# Shaping a nanobody against a ribosomal subunit interface protein

The site considered here, on a bacterial ribosomal subunit interface protein, posed a problem of mixed chemistry. Its helices set acidic and basic side chains beside nonpolar and aromatic ones, so a binder had to cover hydrophobic surface without depriving nearby charges of partners.

Target sequence: MQINIKATKMQLTPKIKDYVQEKMDMLERYLGNIPVHNCDVEIGKSVGGQHCGEIYRAEVNLKVPGELLRVEKTEKDLVKAIDKVKDHLRMSIKKYKEKKITKKRKGNIARSEPDQGEN

Starting nanobody: QVQLVESGGGLVQSGDSLRLSCTASGRIFSILIMGWYRQAPGKRRELVADIQPDGSTKYADSVKGRFTISRDNTKDTVYLQMNSLKPEDTAVYYCNALDVRSFEEYWGKGTQVTVSS

Predicted complex (target, then binder):
Amino acid sequence: MQINIKATKMQLTPKIKDYVQEKMDMLERYLGNIPVHNCDVEIGKSVGGQHCGEIYRAEVNLKVPGELLRVEKTEKDLVKAIDKVKDHLRMSIKKYKEKKITKKRKGNIARSEPDQGEN
Amino acid sequence: QVQLVESGGGLVQSGDSLRLSCTASGRIFSILIMGWYRQAPGKRRELVADIQPDGSTKYADSVKGRFTISRDNTKDTVYLQMNSLKPEDTAVYYCNALDVRSFEEYWGKGTQVTVSS
Repeated sequence: MQINIKATKMQLTPKIKDYVQEKMDMLERYLGNIPVHNCDVEIGKSVGGQHCGEIYRAEVNLKVPGELLRVEKTEKDLVKAIDKVKDHLRMSIKKYKEKKITKKRKGNIARSEPDQGEN
Repeated sequence: QVQLVESGGGLVQSGDSLRLSCTASGRIFSILIMGWYRQAPGKRRELVADIQPDGSTKYADSVKGRFTISRDNTKDTVYLQMNSLKPEDTAVYYCNALDVRSFEEYWGKGTQVTVSS
């Protein structure tokens, strides 16, 4: 999928860009035929405090039909932050897909609504 | 937990066709998203084609119209029909499975495809 990546207080290297792209492409495979309208990725050093060592933040805003799926994670390791964002987005996509299936089943059963019968 | 066995690779000439097969075992095949990746020397591994449990397909732009992915849920097998092969298609082709329940990926060992001009 096409992604928009912003890096703050760090350099966006080709290796980091490719890693993010790989993880977002896995989520696109999981989405199947659900279109991605937009995918904004922000990575960088954490805002609002540092402890011992560097703290990294990753945030993804994934726009799908009818919803914006947003996940933000902070970790001592950028790759770990990205991985946690990917894992939590997977769960958000699972919930989105389950909600979409439930609406489809209710719509099919309750075919008395005129706007569903327009075709 | 999922074992993937590829077959059908080899050496062919430009313009030839080749069919790859991948048989899955160990998990329910009908819930796997199946795909083919390829990796050419010095390049990163790329998704070539994938096929959903419901049979819907997606392709990389570089192979659209030449390659066809299909699945046979009765044989637990995914296929990649590769037509009009080009030297640029030379790579190791990997079968991939994504379990939609556990969200775990499984990889085959790969099969070499070499296209000479």

All structures were predicted, and every verdict on binding was computed from them rather than measured. Residues are numbered sequentially along each chain, not by an antibody scheme, and belong to the nanobody unless assigned to the target. Each mutant was made from, and compared with, the running best.

## The loops around target Arg29 and Tyr30

Asn96→Leu/Arg101→Gln altered CDR3, where Asn96 hydrogen-bonded to target Arg29 and Arg101 grazed target Arg90. With these mutations introduced, predicted binding was looser. No reliable pose emerged. Leucine's side chain cannot hydrogen-bond, a plausible cost, but the two effects were not separated.

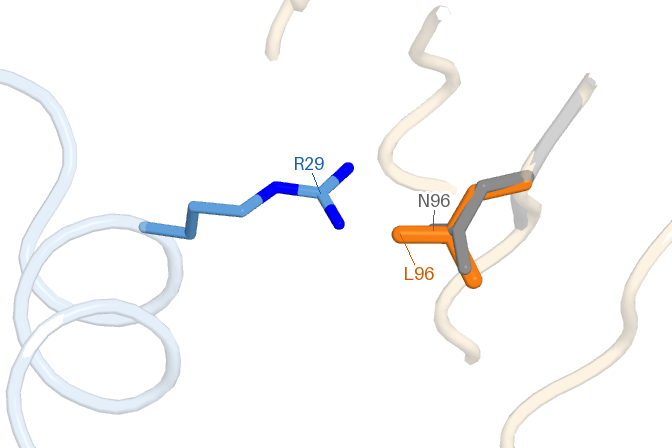
Asn96→Leu overlaid on the earlier pose near target Arg29, with the old side chain gray, the new one orange and the target blue. Here and below, any dashes link polar atoms that lie close in one sampled model; a bond that most other predictions lack is treated as absent in the text.

Met34→Leu/Gln52→Met changed a CDR1 residue that brushed target Arg29 and a CDR2 residue that bonded to that arginine's backbone and rested against target Gly32. When the pair was applied, contact was expected to weaken greatly. The complex could not be modelled with confidence; loss of the glutamine's amide may have contributed.

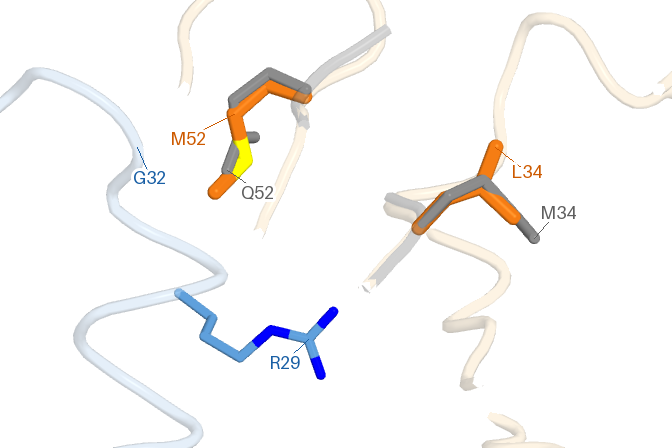
Met34→Leu/Gln52→Met overlaid on the earlier pose, with target Arg29 and Gly32.

Ile33→Tyr/Phe103→Glu replaced a CDR1 isoleucine lying against target Arg29 and a CDR3 ring nestled among target Met26, Leu27, Tyr30 and Arg90. The computed call was that binding was sharply down. No dependable pose was found. A carboxylate would probably suit that largely nonpolar patch poorly, although the bulkier tyrosine could also have mattered.

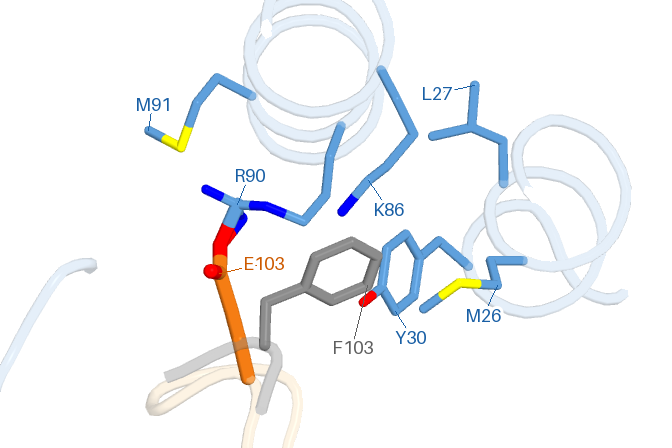
Phe103→Glu with target Met26, Leu27, Tyr30 and Arg90.

Arg101→Asp reversed the charge of the residue skirting target Arg90. Predicted binding held steady, and the starting design remained the running best. Aspartate touched that arginine just as lightly, perhaps explaining the indifference. Elsewhere, Ile33 reached target Tyr30 and Lys58 bonded to the backbone of target Gly32, without evident benefit.

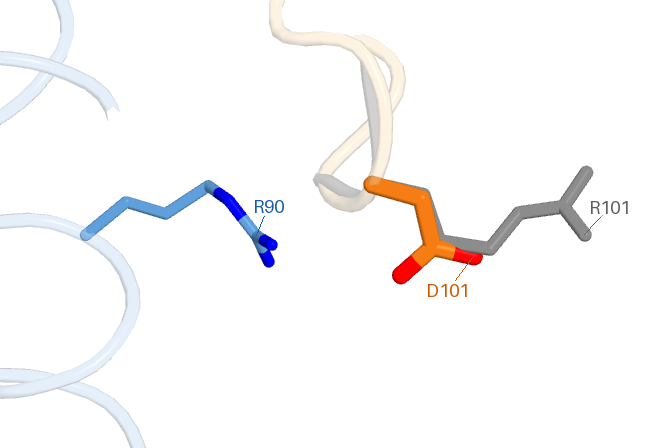
Arg101→Asp near target Arg90, with the old binder overlaid on the new pose.

Asp50→Trp replaced a CDR2 residue that lay against target Arg29 and formed a salt bridge with it. With this mutation, contact was predicted to strengthen, and the mutant became the running best. Trp50 packed against target Glu28 and Arg29 in a shifted pose. Lys58 gained packing with target Glu28 and Leu98 with target Tyr30, while Phe103 left target Met26 and Leu27 and reached target Ile93. The broad indole and the rearranged packing apparently outweighed the lost ion pair.

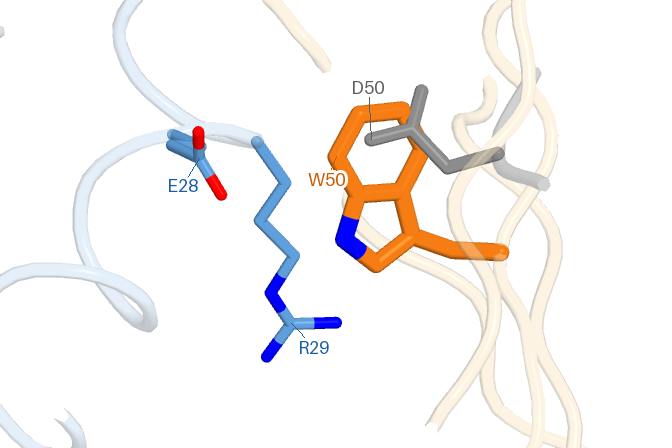
Asp50→Trp with target Glu28 and Arg29.

## CDR2 and CDR3 along the helices

On the Trp50 background, Arg101→Lys altered a side chain now close to the like charge of target Arg105. The prediction was that binding went down. Lysine made only glancing contact with target Lys94. Since both versions lay near positive charge, the contacts did not explain the loss.

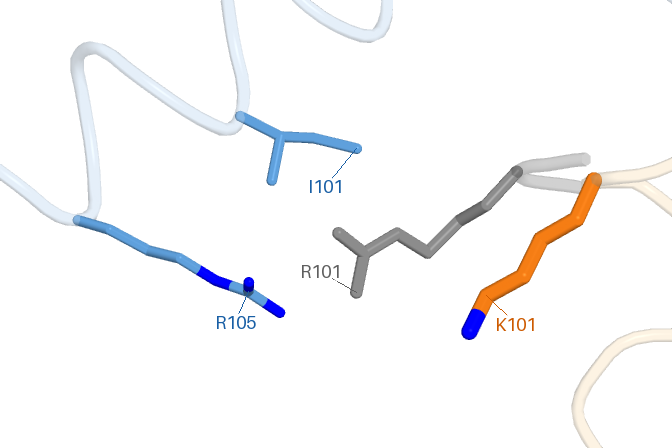
Arg101→Lys with target Ile101 and Arg105.

Asp54→Ile/Leu98→Arg changed a CDR2 residue that scarcely met target Asn33 and a CDR3 leucine seated against target Arg29 and Tyr30. Introducing both gave much looser modelled binding and no trustworthy pose. A new positive charge beside target Arg29 was a possible cause, though it was not tested alone.

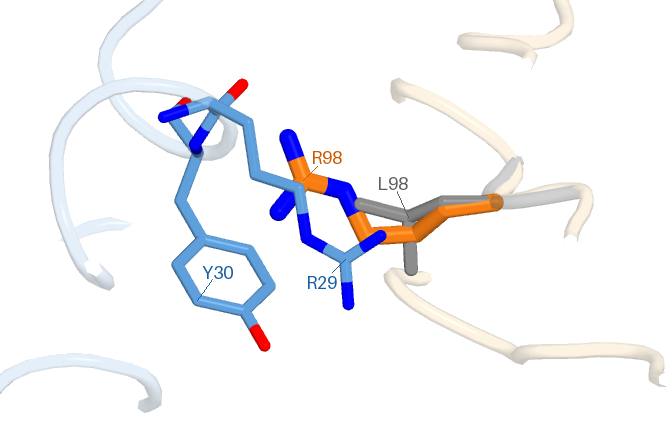
Leu98→Arg overlaid on the earlier pose, with target Arg29 and Tyr30.

Lys58→Arg exchanged a CDR2 residue that both packed and paired its charge with target Glu28. Once it was applied, contact was expected to weaken. Arginine kept the salt bridge but lost the packing, while framework Arg44 met target Tyr19. Lysine's shape therefore seemed to matter alongside its charge.

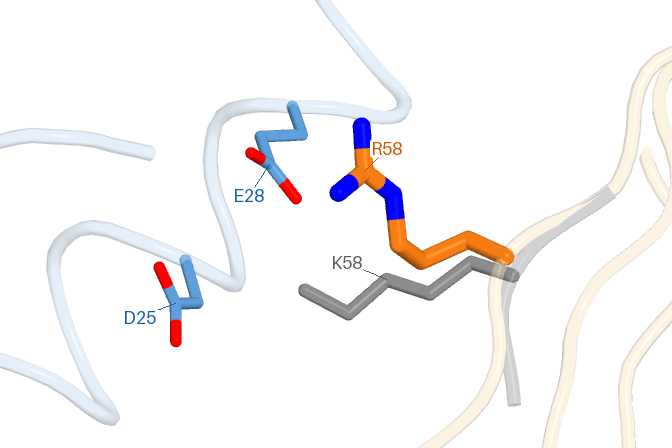
Lys58→Arg with target Asp25 and Glu28.

Asn96→Trp put a large ring in place of the small amide bonded to target Arg29. Here computed binding was far down. No pose could be assigned confidently, but the indole probably crowded the arginine while removing its hydrogen-bond acceptor.

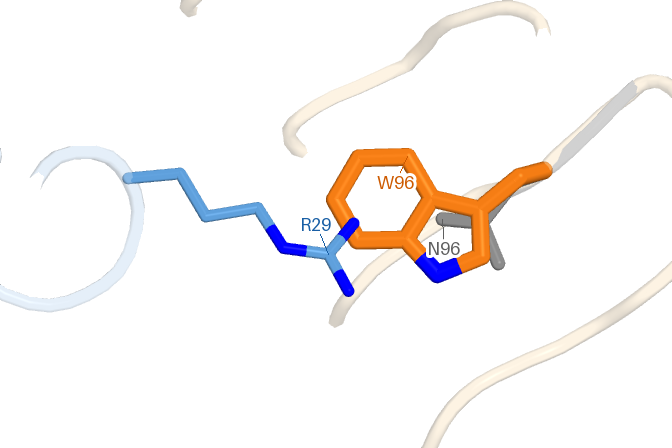
Asn96→Trp overlaid on the earlier pose, with target Arg29.

Ser56→Thr/Arg101→Lys combined a CDR2 position lacking any consistent contact with the position near target Arg105. Together they gave looser predicted binding. Thr56 found no lasting partner, and Lys101 again grazed target Lys94. The result resembled that of Arg101→Lys alone, suggesting that threonine changed little.

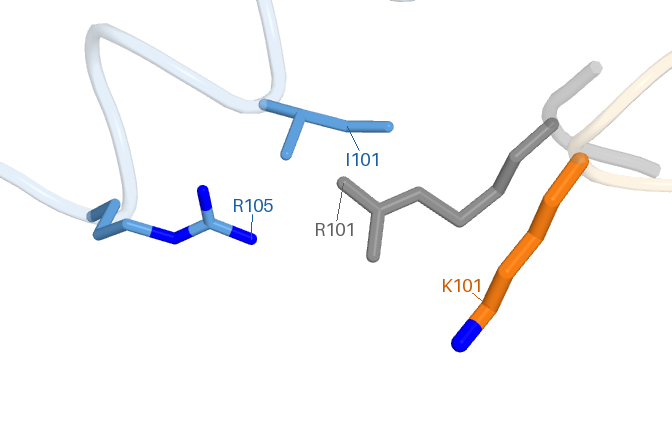
Arg101→Lys in the double mutant, with target Ile101 and Arg105.

Leu98→Gln/Phe103→Leu altered the leucine against target Arg29 and Tyr30 and the ring against target Tyr30, Arg90, Ile93, Lys94 and Lys97. With both applied, contact was predicted to weaken severely, and the binder's placement became uncertain. Each mutation removed nonpolar surface, so either might have undermined the packing around target Tyr30.

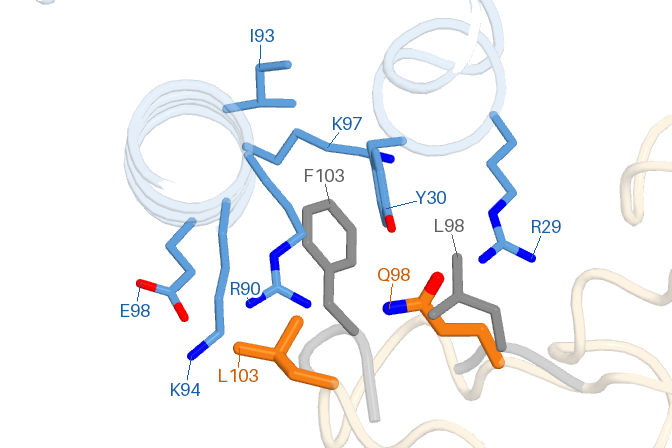
Leu98→Gln/Phe103→Leu overlaid on the earlier pose, with target residues including Arg29, Tyr30, Arg90 and Ile93.

Gln52→Asn shortened the side chain bonded to the backbone of target Arg29. The modelled verdict was that binding fell. Asn52 held no stable contact, presumably because its amide no longer reached. Lys58 lost packing with target Glu28 and Phe103 with target Arg90; new contacts from Arg44, Trp50 and Lys58 to target Tyr19, Met26 and Asp25, respectively, did not appear to compensate.

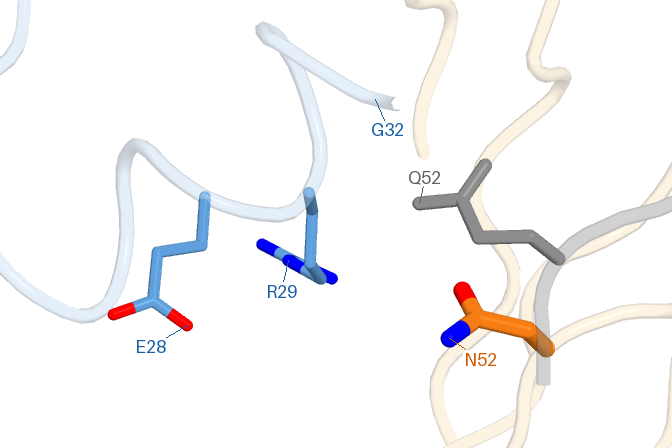
Gln52→Asn with target Glu28, Arg29 and Gly32.

Phe103→Leu, now alone, replaced the ring lying between target Tyr30 and the stretch from target Arg90 to Lys97. Its introduction loosened predicted binding. Leucine still packed against target Tyr30, Arg90 and Lys94 and added a backbone hydrogen bond with that arginine, but no longer met target Ile93 or Lys97. Gln52 also lost its bond to the target backbone. The smaller side chain seemed unable to span the same surface.

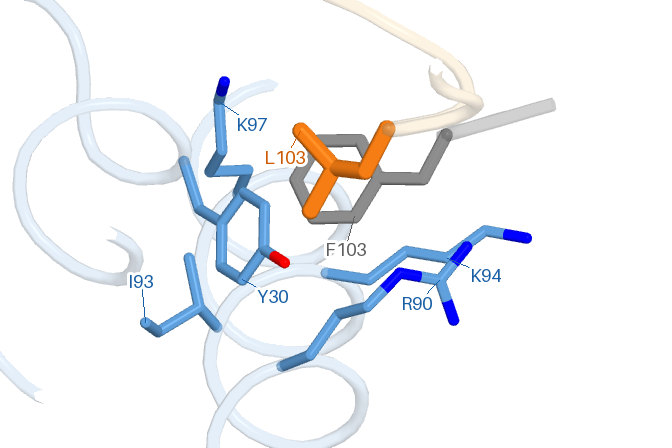
Phe103→Leu with target Tyr30, Arg90, Ile93, Lys94 and Lys97.

Asn96→Glu/Leu98→Trp enlarged both the hydrogen-bond partner of target Arg29 and the leucine against target Arg29 and Tyr30. When these were applied, contact was expected to weaken markedly. No credible pose resulted. Glutamate could in principle pair with arginine, but the added bulk at either position may not have fitted.

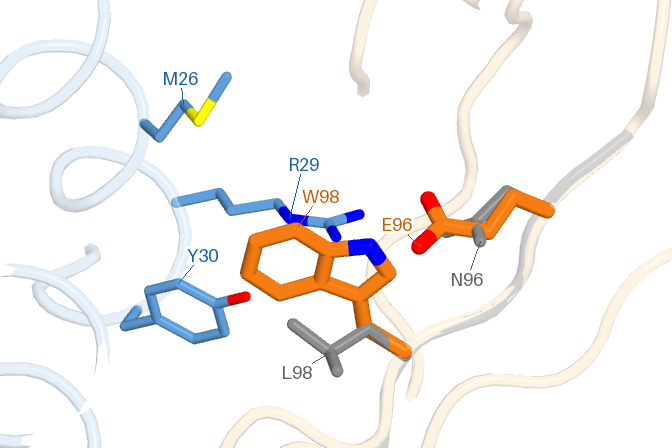
Asn96→Glu/Leu98→Trp overlaid on the earlier pose, with target Met26, Arg29 and Tyr30.

Leu98→His changed only that leucine beside target Arg29 and Tyr30. The computed call was a steep drop in binding, again without a reliable pose. A preference for a modest aliphatic side chain would account for this result and for the mutants carrying arginine, glutamine or tryptophan here.

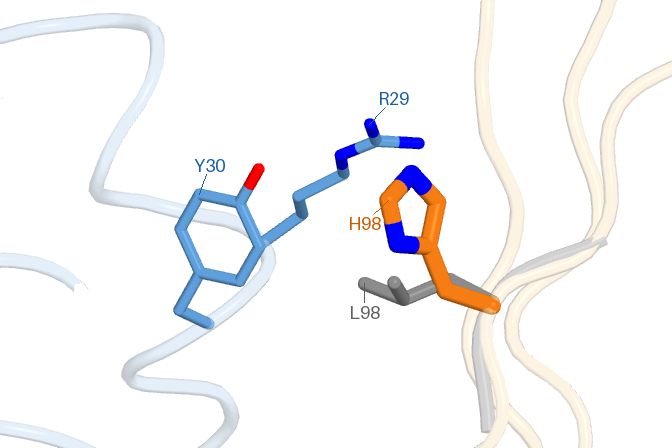
Leu98→His overlaid on the earlier pose, with target Arg29 and Tyr30.

Arg101→Asp/Glu105→Gln reversed the charge near target Arg105 and neutralized a CDR3 glutamate salt-bridged to target Arg29. With both introduced, predicted binding was tighter, and this mutant became the running best. Asp101 made a backbone hydrogen bond with target Arg90, while Gln105 bonded to target Glu22 and Arg29 and lay against target Met26.

The pose shifted, bringing Val100 against target Tyr30 and into a backbone hydrogen bond with target Arg90. Trp50 moved from target Glu28 and Arg29 to target Gly32, and Lys58 lost its packing with target Glu28. An amide both donates and accepts hydrogen bonds, which may suit a position between opposite charges, and aspartate may have relieved repulsion. Neither mutation was isolated on this background, although Arg101→Asp had made little difference to the starting design.

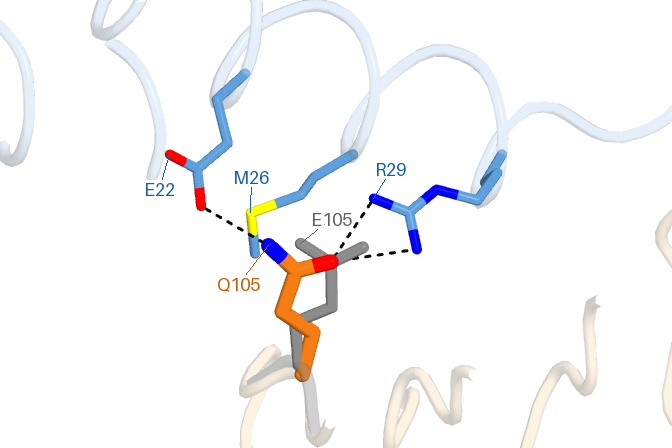
Glu105→Gln with target Glu22, Met26 and Arg29, the old binder overlaid on the new pose.

## CDR2 and CDR1 near the target loop

With Trp50, Asp101 and Gln105 carried forward, Ser56→Asp replaced a serine that just reached target Asn33. Contact was predicted to persist essentially unchanged, and the mutation was not kept. Asp56 hydrogen-bonded to target Asn33, and Trp50 regained target Arg29. The new bond may merely have replaced similar bonds to water.

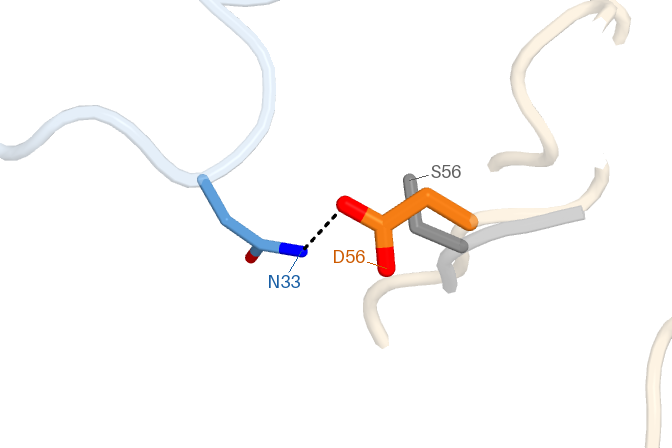
Ser56→Asp with target Asn33.

Ile33→Leu moved the branch point of the CDR1 side chain resting on target Tyr30. The prediction put binding far down. Leucine lay against target Arg29 instead, suggesting that isoleucine's particular shape mattered beyond its hydrophobicity.

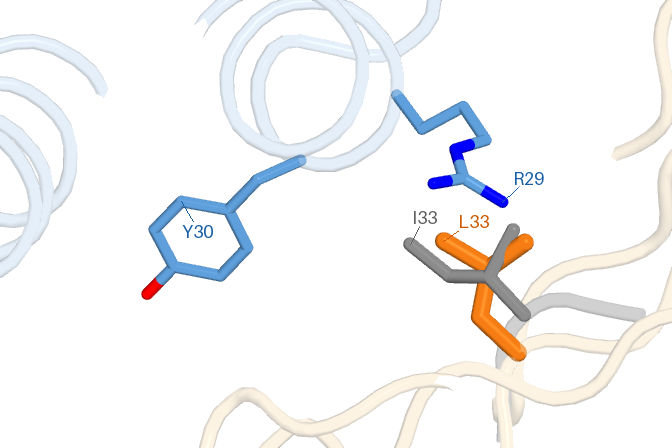
Ile33→Leu with target Arg29 and Tyr30.

## The interface as a whole

The best design overall was Asp50→Trp/Arg101→Asp/Glu105→Gln. Its predicted binding was far better than that of the starting nanobody, although its interface was modelled with only moderate confidence.

Final sequence: QVQLVESGGGLVQSGDSLRLSCTASGRIFSILIMGWYRQAPGKRRELVAWIQPDGSTKYADSVKGRFTISRDNTKDTVYLQMNSLKPEDTAVYYCNALDVDSFEQYWGKGTQVTVSS

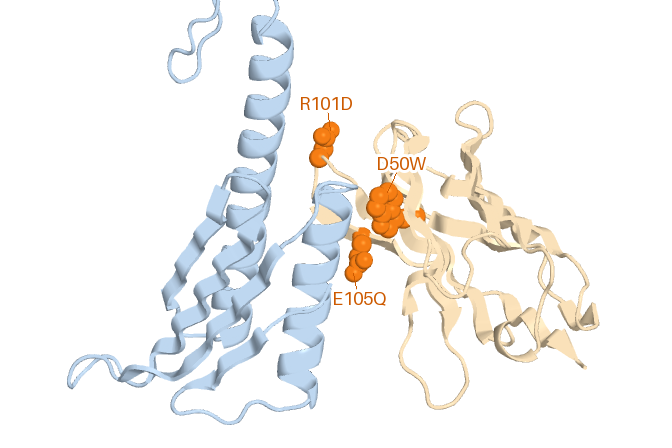
The final complex, with the target pale blue, the binder pale orange and the mutated side chains as orange spheres.

The predictions favored a binder that surrounded target Arg29 with neutral hydrogen-bonding partners: framework Tyr37, a compact Asn96, Gln105, and a Gln52 long enough to reach the target backbone. Around target Met26 and Tyr30, they favored closely fitted nonpolar groups, namely β-branched Ile33, aliphatic Leu98 and aromatic Phe103, joined by Val100. Backbone hydrogen bonds linked Val100 and Asp101 to target Arg90. In CDR2, tryptophan was preferred to aspartate at position 50 and lysine to arginine at 58, whereas position 56 appeared tolerant.

The predictions argued against bulk at 96, polar or oversized residues at 98, lysine at 101 and smaller side chains at 52 or 103. Even conservative exchanges, notably leucine for isoleucine at 33, were disfavored where a side chain already fitted the target.